# Fitting a minibinder to an arginine-rimmed surface

How does a small protein grip a surface that is oily in the middle and charged at the edges? Our target, a bacterial methylated-DNA--protein-cysteine methyltransferase, presents a phenylalanine and several alanines amid long, flexible arginines. Covering the nonpolar groups is favorable, but pulling the charged ones away from water has a cost.

Target sequence: MQLYRSTIPTPLGDMLALASDEGLCALEFTDPNRGQERLTRLNARLVRWFPPHQVVDRDTATIARTRDWLAAYFAGTAAEVGNLPLDMRGAPFEKRVWTALRTIPPGQTTSYGAIAQALGRTGASRAVGAANGANPIAIIVPCHRVIGSSGSLTGYGGGLDRKTWLIEHERRWRREPQASLF

Starting minibinder, 73 residues: SAEERLRAVKASPEMKRVFRRLINRFGDSPELFEAFQRVLMEQQGLSSDDAMYAFEHFFDVYNADERRRRGLN

The two are predicted to dock like this:
């Protein structure tokens, strides 16, 4: 199968987007100093979940819609993302965690334990944290909205500074919704 | 049965050694979970839910061993 790759600039740094013909497969922050590590981790996921694949540098309708949504998100005017097709692949447990993340409204947060409990898996907060950290589609699948974990749980793949910024950004737009019309 | 398979995996000294190798390599990271999950599902035949429970078990074992090694309780 072909996977299409493009870079999307954002106020928090560039993001790498990958899409299949089915939808958005990955959206991750890249850093100049850590770009190689992220590429290695991303490639391992692609080999496991998208075999066989070929990566082509090309902008697509899915990636363009992702870019437009991110521009609106950072401007505080984000529209609903519900019609953007996602091609999220992973083990069934991970996909259930990612689905639960999408129910957390912007500007709100929850805990790994609360997600585990909601999934009927009380006591699995560490595994939920790991699945949260393995989220392939940053921001759109809001893994940054899960907080309150111990230092022994997985952190945010984009860095705690970005996590803090995203949460506070969303809280600001909720307090001033009319300013987001434009 | 699936319950018997999970119990055998949780009692496995081999799986304990695999977990320790992976946590030493990846630390407490998404890569640790993904690598161990792959072993549990693909090599041990666990469902993804049972792999989750095995991961919690071996992490608890690891933490208990580390507390004992450091003299903590």
């Amino acid at each position: 199968m072909q996977l299409y790759r493009s870079t999307i600039p954002t106020p928090l740094g560039d993001m790498l987007a990958l899409a299949s013909d089915e939808g958005l497969c990955a959206l991750e922050f890249t850093d100049p100093n850590r770009g190689q590590e992220r590429l290695t981790r991303l490639n391992a996921r692609l080999v496991r979940w998208f075999p066989p694949h070929q990566v082509v540098d090309r902008d697509t309708a899915t990636i363009a819609r992702t870019r437009d949504w991110l521009a609106a998100y950072f401007a505080g005017t984000a529209a609903e993302v519900g019609n953007l097709p996602l091609d999220m692949r992973g083990a069934p447990f991970e996909k259930r965690v990612w689905t639960a993340l999408r129910t957390i409204p912007p500007g709100q947060t929850t805990s790994y334990g609360a997600i585990a409990q909601a999934l009927g898996r009380t006591g699995a907060s560490r595994a939920v944290g790991a699945a949260n950290g393995a989220n392939p589609i940053a921001i759109i699948v809001p893994c940054h909205r899960v907080i309150g974990s111990s230092g022994s749980l997985t952190g945010y793949g984009g860095g705690l500074d970005r996590k803090t910024w995203l949460i506070e950004h969303e809280r600001r737009w909720r307090r001033e919704p009319q300013a987001s019309l434009f | 049965s699936a319950e018997e398979r999970l119990r055998a995996v949780k009692a496995s000294p081999e799986m304990k050694r695999v977990f320790r190798r992976l946590i030493n390599r990846f630390g407490d990271s998404p890569e640790l979970f993904e690598a161990f999950q792959r072993v549990l599902m693909e090599q041990q035949g666990l469902s993804s839910d049972d792999a989750m429970y095995a991961f919690e078990h071996f992490f608890d074992v690891y933490n208990a061993d580390e507390r004992r090694r450091r003299g903590l309780n």

All structures and outcomes here are computed rather than measured, so real binding may differ. Each variant is compared with the parent sequence, meaning the best design up to that point, and substitutions always refer to the binder.

## The charged rim and outer edges

The first variant combines p.Arg38Val and p.Asp49Leu. Binder Arg38, in helix 3, lies against the like-charged target Arg48, while binder Asp49, in helix 4, forms salt bridges with target Arg96 and Arg121. The pair is predicted to weaken affinity. No reliable binding arrangement emerges, but losing the salt bridges plausibly costs more than easing the repulsion saves.

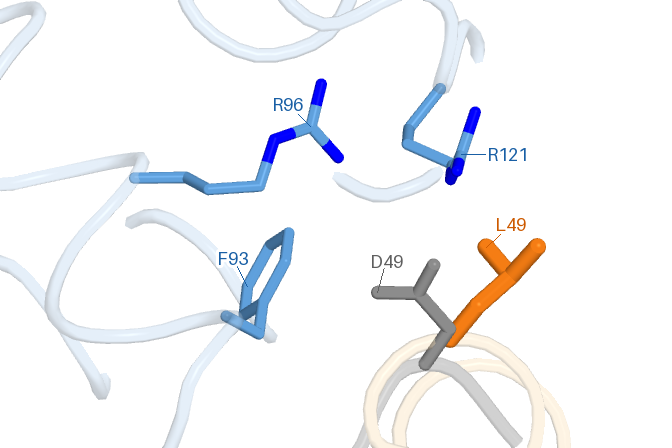
The p.Asp49Leu substitution, with the old side chain in gray, the new one in orange, and target Phe93, Arg96 and Arg121 in blue. Here and below, any dashes link polar atoms that lie close in one sampled model; the text follows the consensus of the predictions, so the two can differ.

Next come p.Asp28Ser, at a loop residue touching target Leu153, and p.Phe59Gln, at a helix 4 ring resting on target Arg126. Checked in silico, this looks like a large downgrade. The binder's placement becomes uncertain. Glutamine lacks a broad face for arginine to lie against, though the loop change could matter just as much.

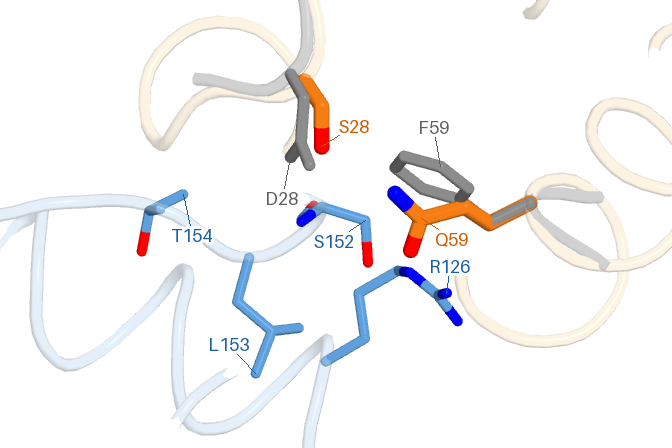
The p.Asp28Ser and p.Phe59Gln variant laid onto the parent's pose, near target Arg126, Ser152, Leu153 and Thr154.

With p.Arg38Pro and p.Asp49Phe, we return to the binder residues facing target Arg48 and the target's Arg96 and Arg121 pair. This variant is predicted to bind far worse, and it has no dependable docked structure. Phenylalanine cannot form salt bridges, and proline, lacking a backbone amide hydrogen, may also distort helix 3.

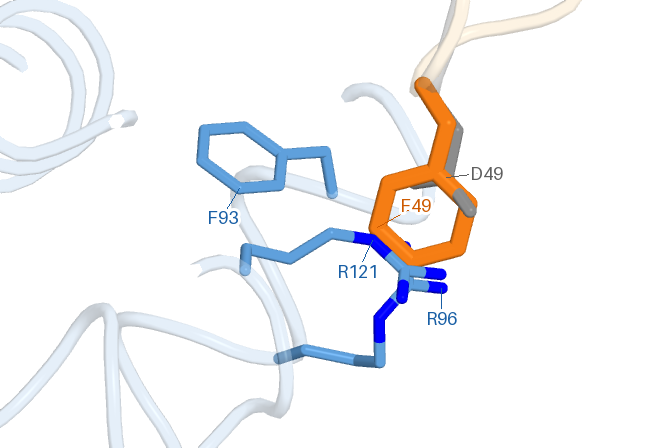
The p.Asp49Phe substitution laid onto the parent's pose, beside target Phe93, Arg96 and Arg121.

## Helix 4 and the nonpolar center

Binder Ser48 touches target Pro92 and hydrogen bonds to the backbone of target Phe93. One turn along, binder Met52 reaches target Phe93, Arg121, Ala124 and Ala127. With p.Ser48Phe and p.Met52Trp, computed affinity is greatly diminished versus the parent sequence. The new contacts cannot be trusted, but the serine hydroxyl is gone, and two bulky rings may hold the helix off the surface.

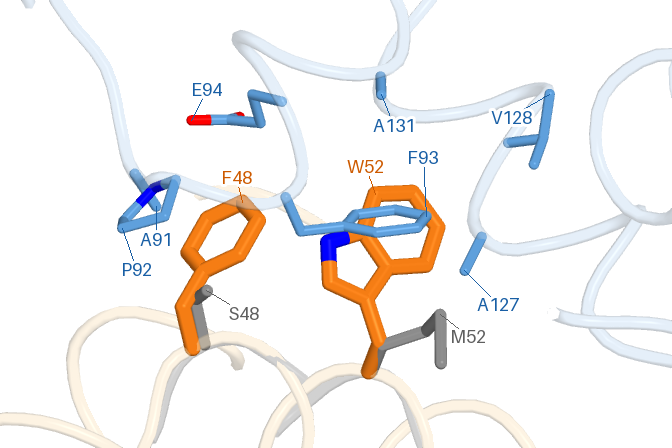
The p.Ser48Phe and p.Met52Trp variant laid onto the parent's pose, with target Pro92, Phe93, Ala127 and their neighbors.

Another variant changes that same methionine through p.Met52Val and adds p.Phe55Tyr, at a ring lying on target Arg126 and Ala127. The prediction flags a possible large affinity gain, and this becomes the parent sequence.

Binder Val52 contacts target Phe93 and Ala127, while Tyr55 keeps the old ring's partners. The surroundings shift too: binder Phe33 trades target Glu94 for Ala127, and binder Met41 loses touch with target Ala91. A compact valine may let the surfaces nest better, although its contribution cannot be separated from the tyrosine's.

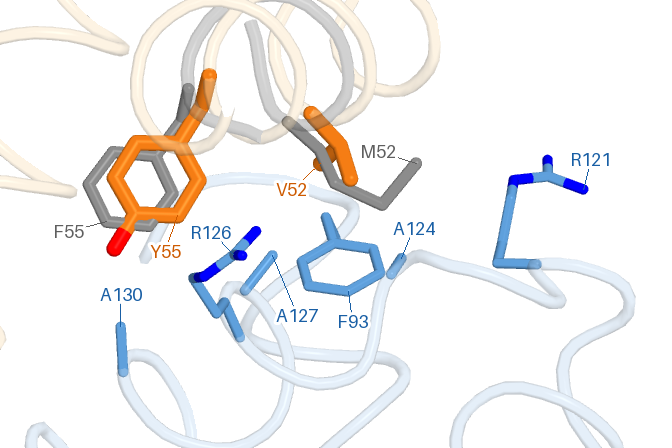
The p.Met52Val and p.Phe55Tyr substitutions among target Phe93, Arg121, Ala124, Arg126, Ala127 and Ala130.

## Around target Arg121 and Phe93

In helix 3, p.Glu31Ser replaces a salt-bridge partner of target Arg41. In helix 4, p.Tyr53Lys replaces a ring that leans on target Arg121. Together they are predicted to improve affinity, and both carry forward.

Binder Ser31 only grazes target Arg41, Lys53 has no consistent partner, and binder Phe33 regains contact with target Glu94. These contacts do not readily explain the improvement.

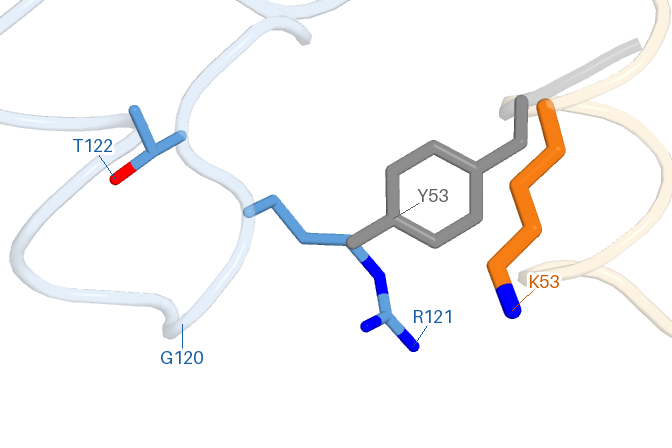
The p.Tyr53Lys substitution beside target Gly120, Arg121 and Thr122.

Now p.Phe33Trp enlarges the helix 3 ring that covers target Phe93, Glu94, Ala127 and Ala130, while p.Lys53Asp reverses the charge of the unpartnered lysine. In silico, the pair looks like an upgrade, and it joins the parent sequence.

Binder Trp33 keeps the ring's contacts and adds a hydrogen bond to target Glu94, something an indole NH can offer and phenylalanine cannot. Binder Asp53 forms a salt bridge with target Arg121, and binder Glu34 gains one with target Arg41. Either substitution, or both, could account for the gain.

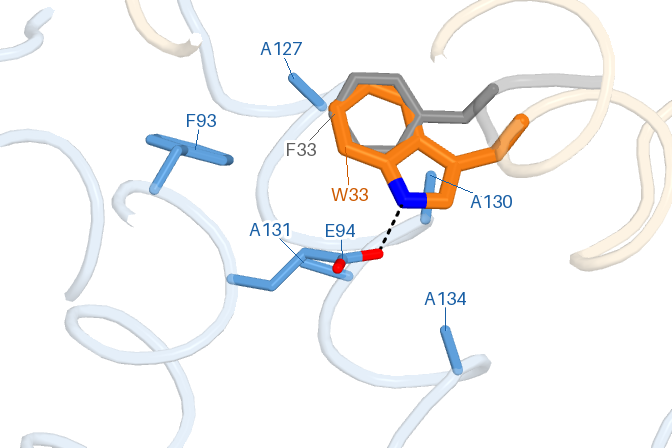
The p.Phe33Trp substitution with target Phe93, Glu94, Ala127, Ala130, Ala131 and Ala134.

The pairing of p.Val52Leu and p.Asp53Leu lengthens the valine, which now touches target Phe93, Arg121 and Ala127, and replaces the acid paired with target Arg121. This variant is expected to bind much worse.

Binder Leu52 still reaches target Phe93 and Ala127 and adds Ala124, but Leu53 makes no lasting contact. Binder Glu56 and Asp60 also lose their salt bridges to target Arg126. Weaker charge pairing along helix 4 is a likely contributor.

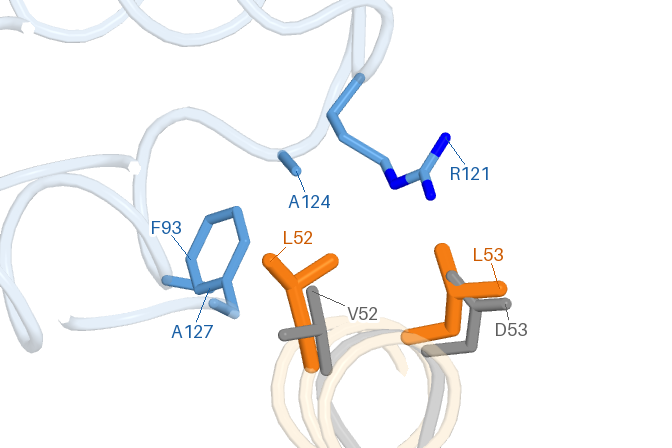
The p.Val52Leu and p.Asp53Leu substitutions facing target Phe93, Arg121, Ala124 and Ala127.

## The flank at target Arg126

Here p.Ser48Phe, at the serine beside target Pro92 and Phe93, comes with p.Phe59Glu, at the ring on target Arg126. Modelled affinity falls far below that of the parent sequence, and no convincing complex results. An acid could in principle pair with the arginine, but any such benefit seems outweighed by the loss of the ring, the serine, or both.

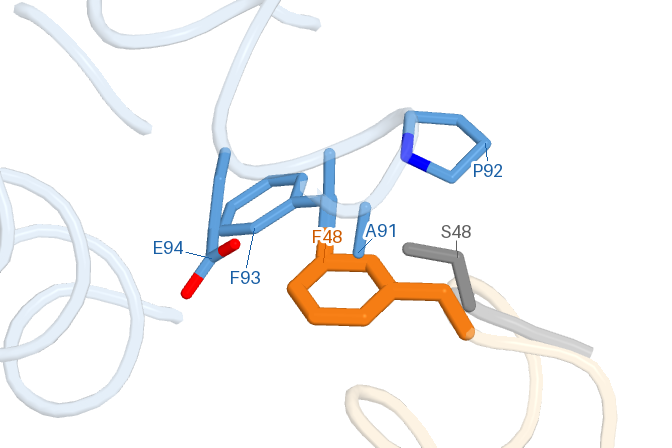
The p.Ser48Phe substitution next to target Ala91, Pro92, Phe93 and Glu94.

Binder Val52 sits against target Phe93, Arg121 and Ala127, and binder Asp60 pairs with target Arg126. Applying p.Val52Trp and p.Asp60Thr raises a computed flag for a possible large affinity loss. With the docking unresolved, we can only infer that tryptophan crowds the center while threonine gives up a useful charge.

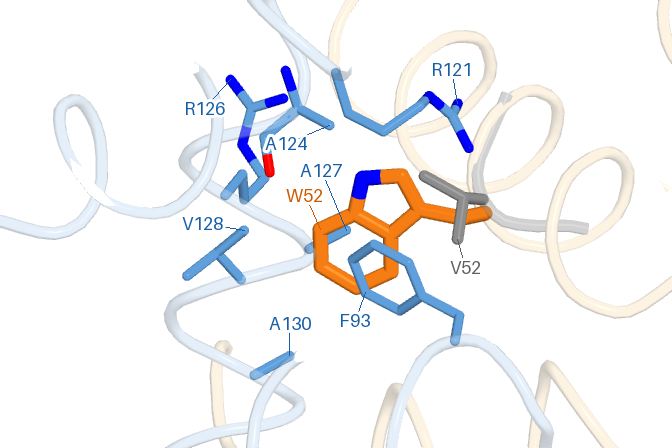
The p.Val52Trp substitution laid onto the parent's pose, among target residues including Phe93, Arg121, Arg126 and Ala127.

Two tyrosines arrive with p.Glu34Tyr and p.Phe59Tyr. The helix 3 glutamate bridges target Arg41 and Arg45, despite lying near the acidic target Glu94, and the phenylalanine rests on target Arg126. The combination weakens predicted affinity.

Binder Tyr59 stays on target Arg126. Binder Tyr34 touches target Ala44, Arg45 and Arg48 and hydrogen bonds to the Ala44 backbone. These contacts probably fail to repay the lost salt bridges, though the added hydroxyl at position 59 could also play a part.

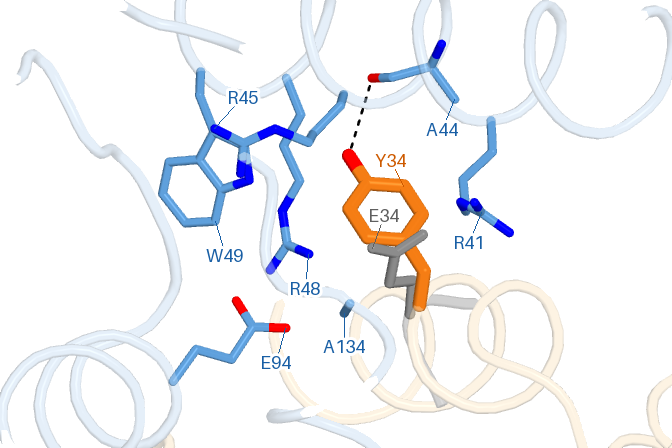
The p.Glu34Tyr substitution near target Arg41, Ala44, Arg45, Arg48 and surrounding residues.

## Beside target Pro92 and Phe93

The substitution p.Met41His alters a helix 3 residue that touches target Ala91 in the current parent sequence, and p.Ser48Glu replaces the serine bonded to the target Phe93 backbone. Computed affinity is sharply diminished.

Binder His41 finds no stable partner, and Glu48 touches target Pro92 without the hydrogen bond. Binder Trp33 also loses contact with target Ala127, suggesting that the disturbance spreads into the center.

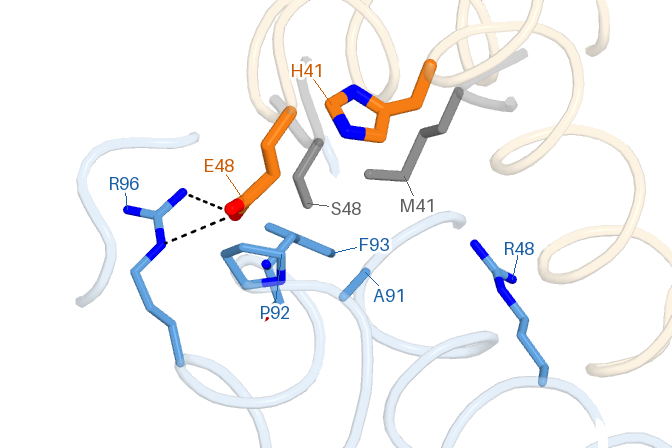
The p.Met41His and p.Ser48Glu substitutions with target Arg48, Ala91, Pro92, Phe93 and Arg96.

Binder Trp33 and Val52 both contact target Phe93 and Ala127. Making p.Trp33Met and p.Val52Phe effectively moves the aromatic group from one helix to the other. The prediction flags a possible steep loss of affinity and cannot place the binder with confidence. Methionine lacks the indole's hydrogen bond donor, and phenylalanine may be too large for position 52.

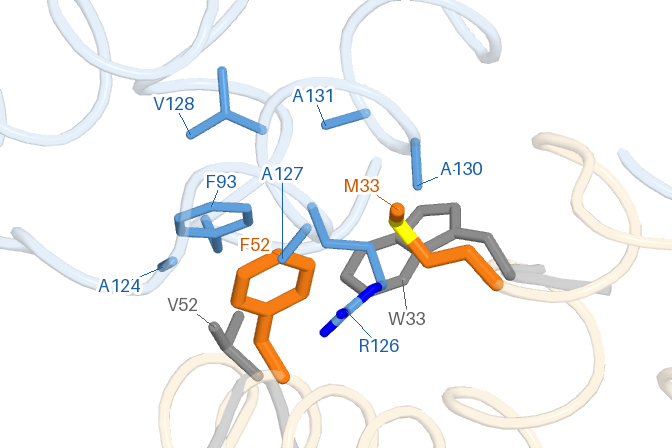
The p.Trp33Met and p.Val52Phe variant laid onto the parent's pose, near target residues including Phe93, Ala127 and Ala130.

Next, p.Ser48Glu changes the contact with target Pro92 and Phe93 alongside p.Asp65Glu, a conservative swap at a helix 4 position with no regular target partner. This is predicted to weaken affinity greatly.

Locally, binder Glu48 looks comfortable, with a hydrogen bond to the target Phe93 backbone and a new salt bridge to target Arg96. Yet binder Trp33 loses its packing against target Phe93, Glu94 and Ala127. Position 48 is the likelier cause: a longer side chain may gain its own contacts by displacing others.

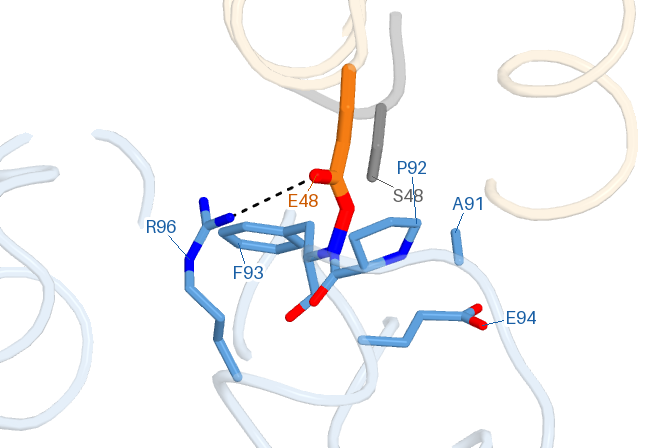
The p.Ser48Glu substitution beside target Ala91, Pro92, Phe93, Glu94 and Arg96.

The same p.Ser48Glu substitution also appears with p.Glu56Tyr. Binder Glu56 touches target Ala124, forms a salt bridge with target Arg126, and hydrogen bonds to the target backbone at Arg126 and Ala127. Checked in silico, the variant looks like a major downgrade, with no trustworthy bound geometry. Tyrosine is unlikely to reproduce the carboxylate's interactions, but its own effect is unclear because the other Glu48 variants also fare badly.

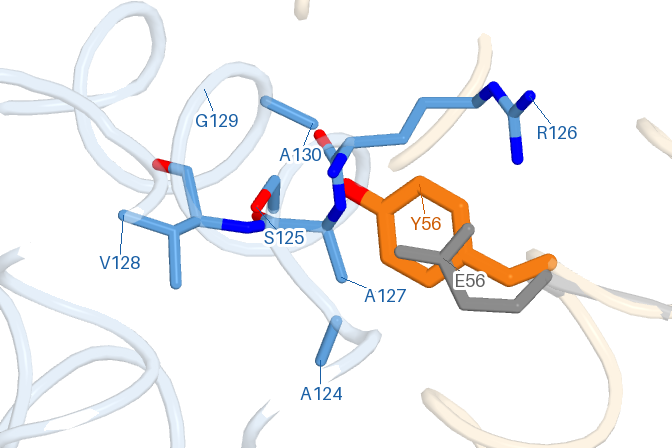
The p.Glu56Tyr substitution laid onto the parent's pose, along the target stretch from Ala124 to Ala130.

## The interface as a whole

The best design carries p.Glu31Ser, p.Phe33Trp, p.Met52Val, p.Tyr53Asp and p.Phe55Tyr relative to the start. It is predicted to bind far better than the starting design, with a confidently modelled interface.

Final sequence: SAEERLRAVKASPEMKRVFRRLINRFGDSPSLWEAFQRVLMEQQGLSSDDAVDAYEHFFDVYNADERRRRGLN

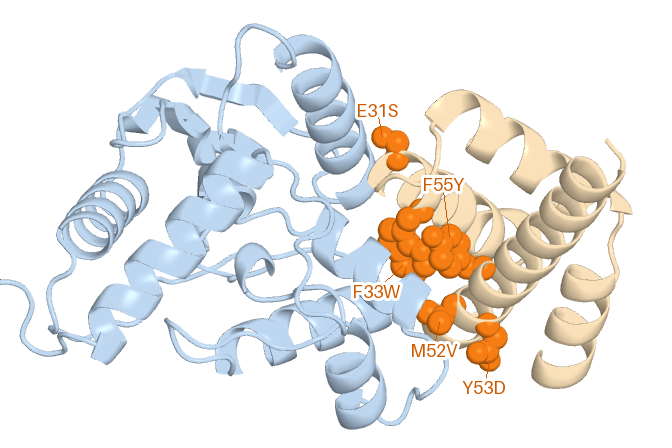
The final complex, with the target in pale blue, the binder in pale orange, and side chains that differ from the start as orange spheres.

Because the substitutions come in pairs, preferences at single positions remain inferences. At the center, the predictions favor a large aromatic with a hydrogen bond donor at binder position 33 and a compact valine at 52, both against target Phe93 and Ala127. They also favor a small serine at binder position 48 to meet the target backbone, and the rings of binder Tyr55 and Phe59 along target Arg126.

Around the rim, they favor well-placed acids: binder Glu34 for target Arg41 and Arg45, binder Asp49 for target Arg96 and Arg121, binder Asp53 for target Arg121, and binder Glu56 and Asp60 for target Arg126. The acid at binder position 31 appears dispensable.

The predictions argue against extra bulk at binder positions 48 and 52, proline within helix 3, and trading paired acids for nonpolar or aromatic side chains. On this target, even a new salt bridge is expected to be a poor bargain if it unsettles the central packing.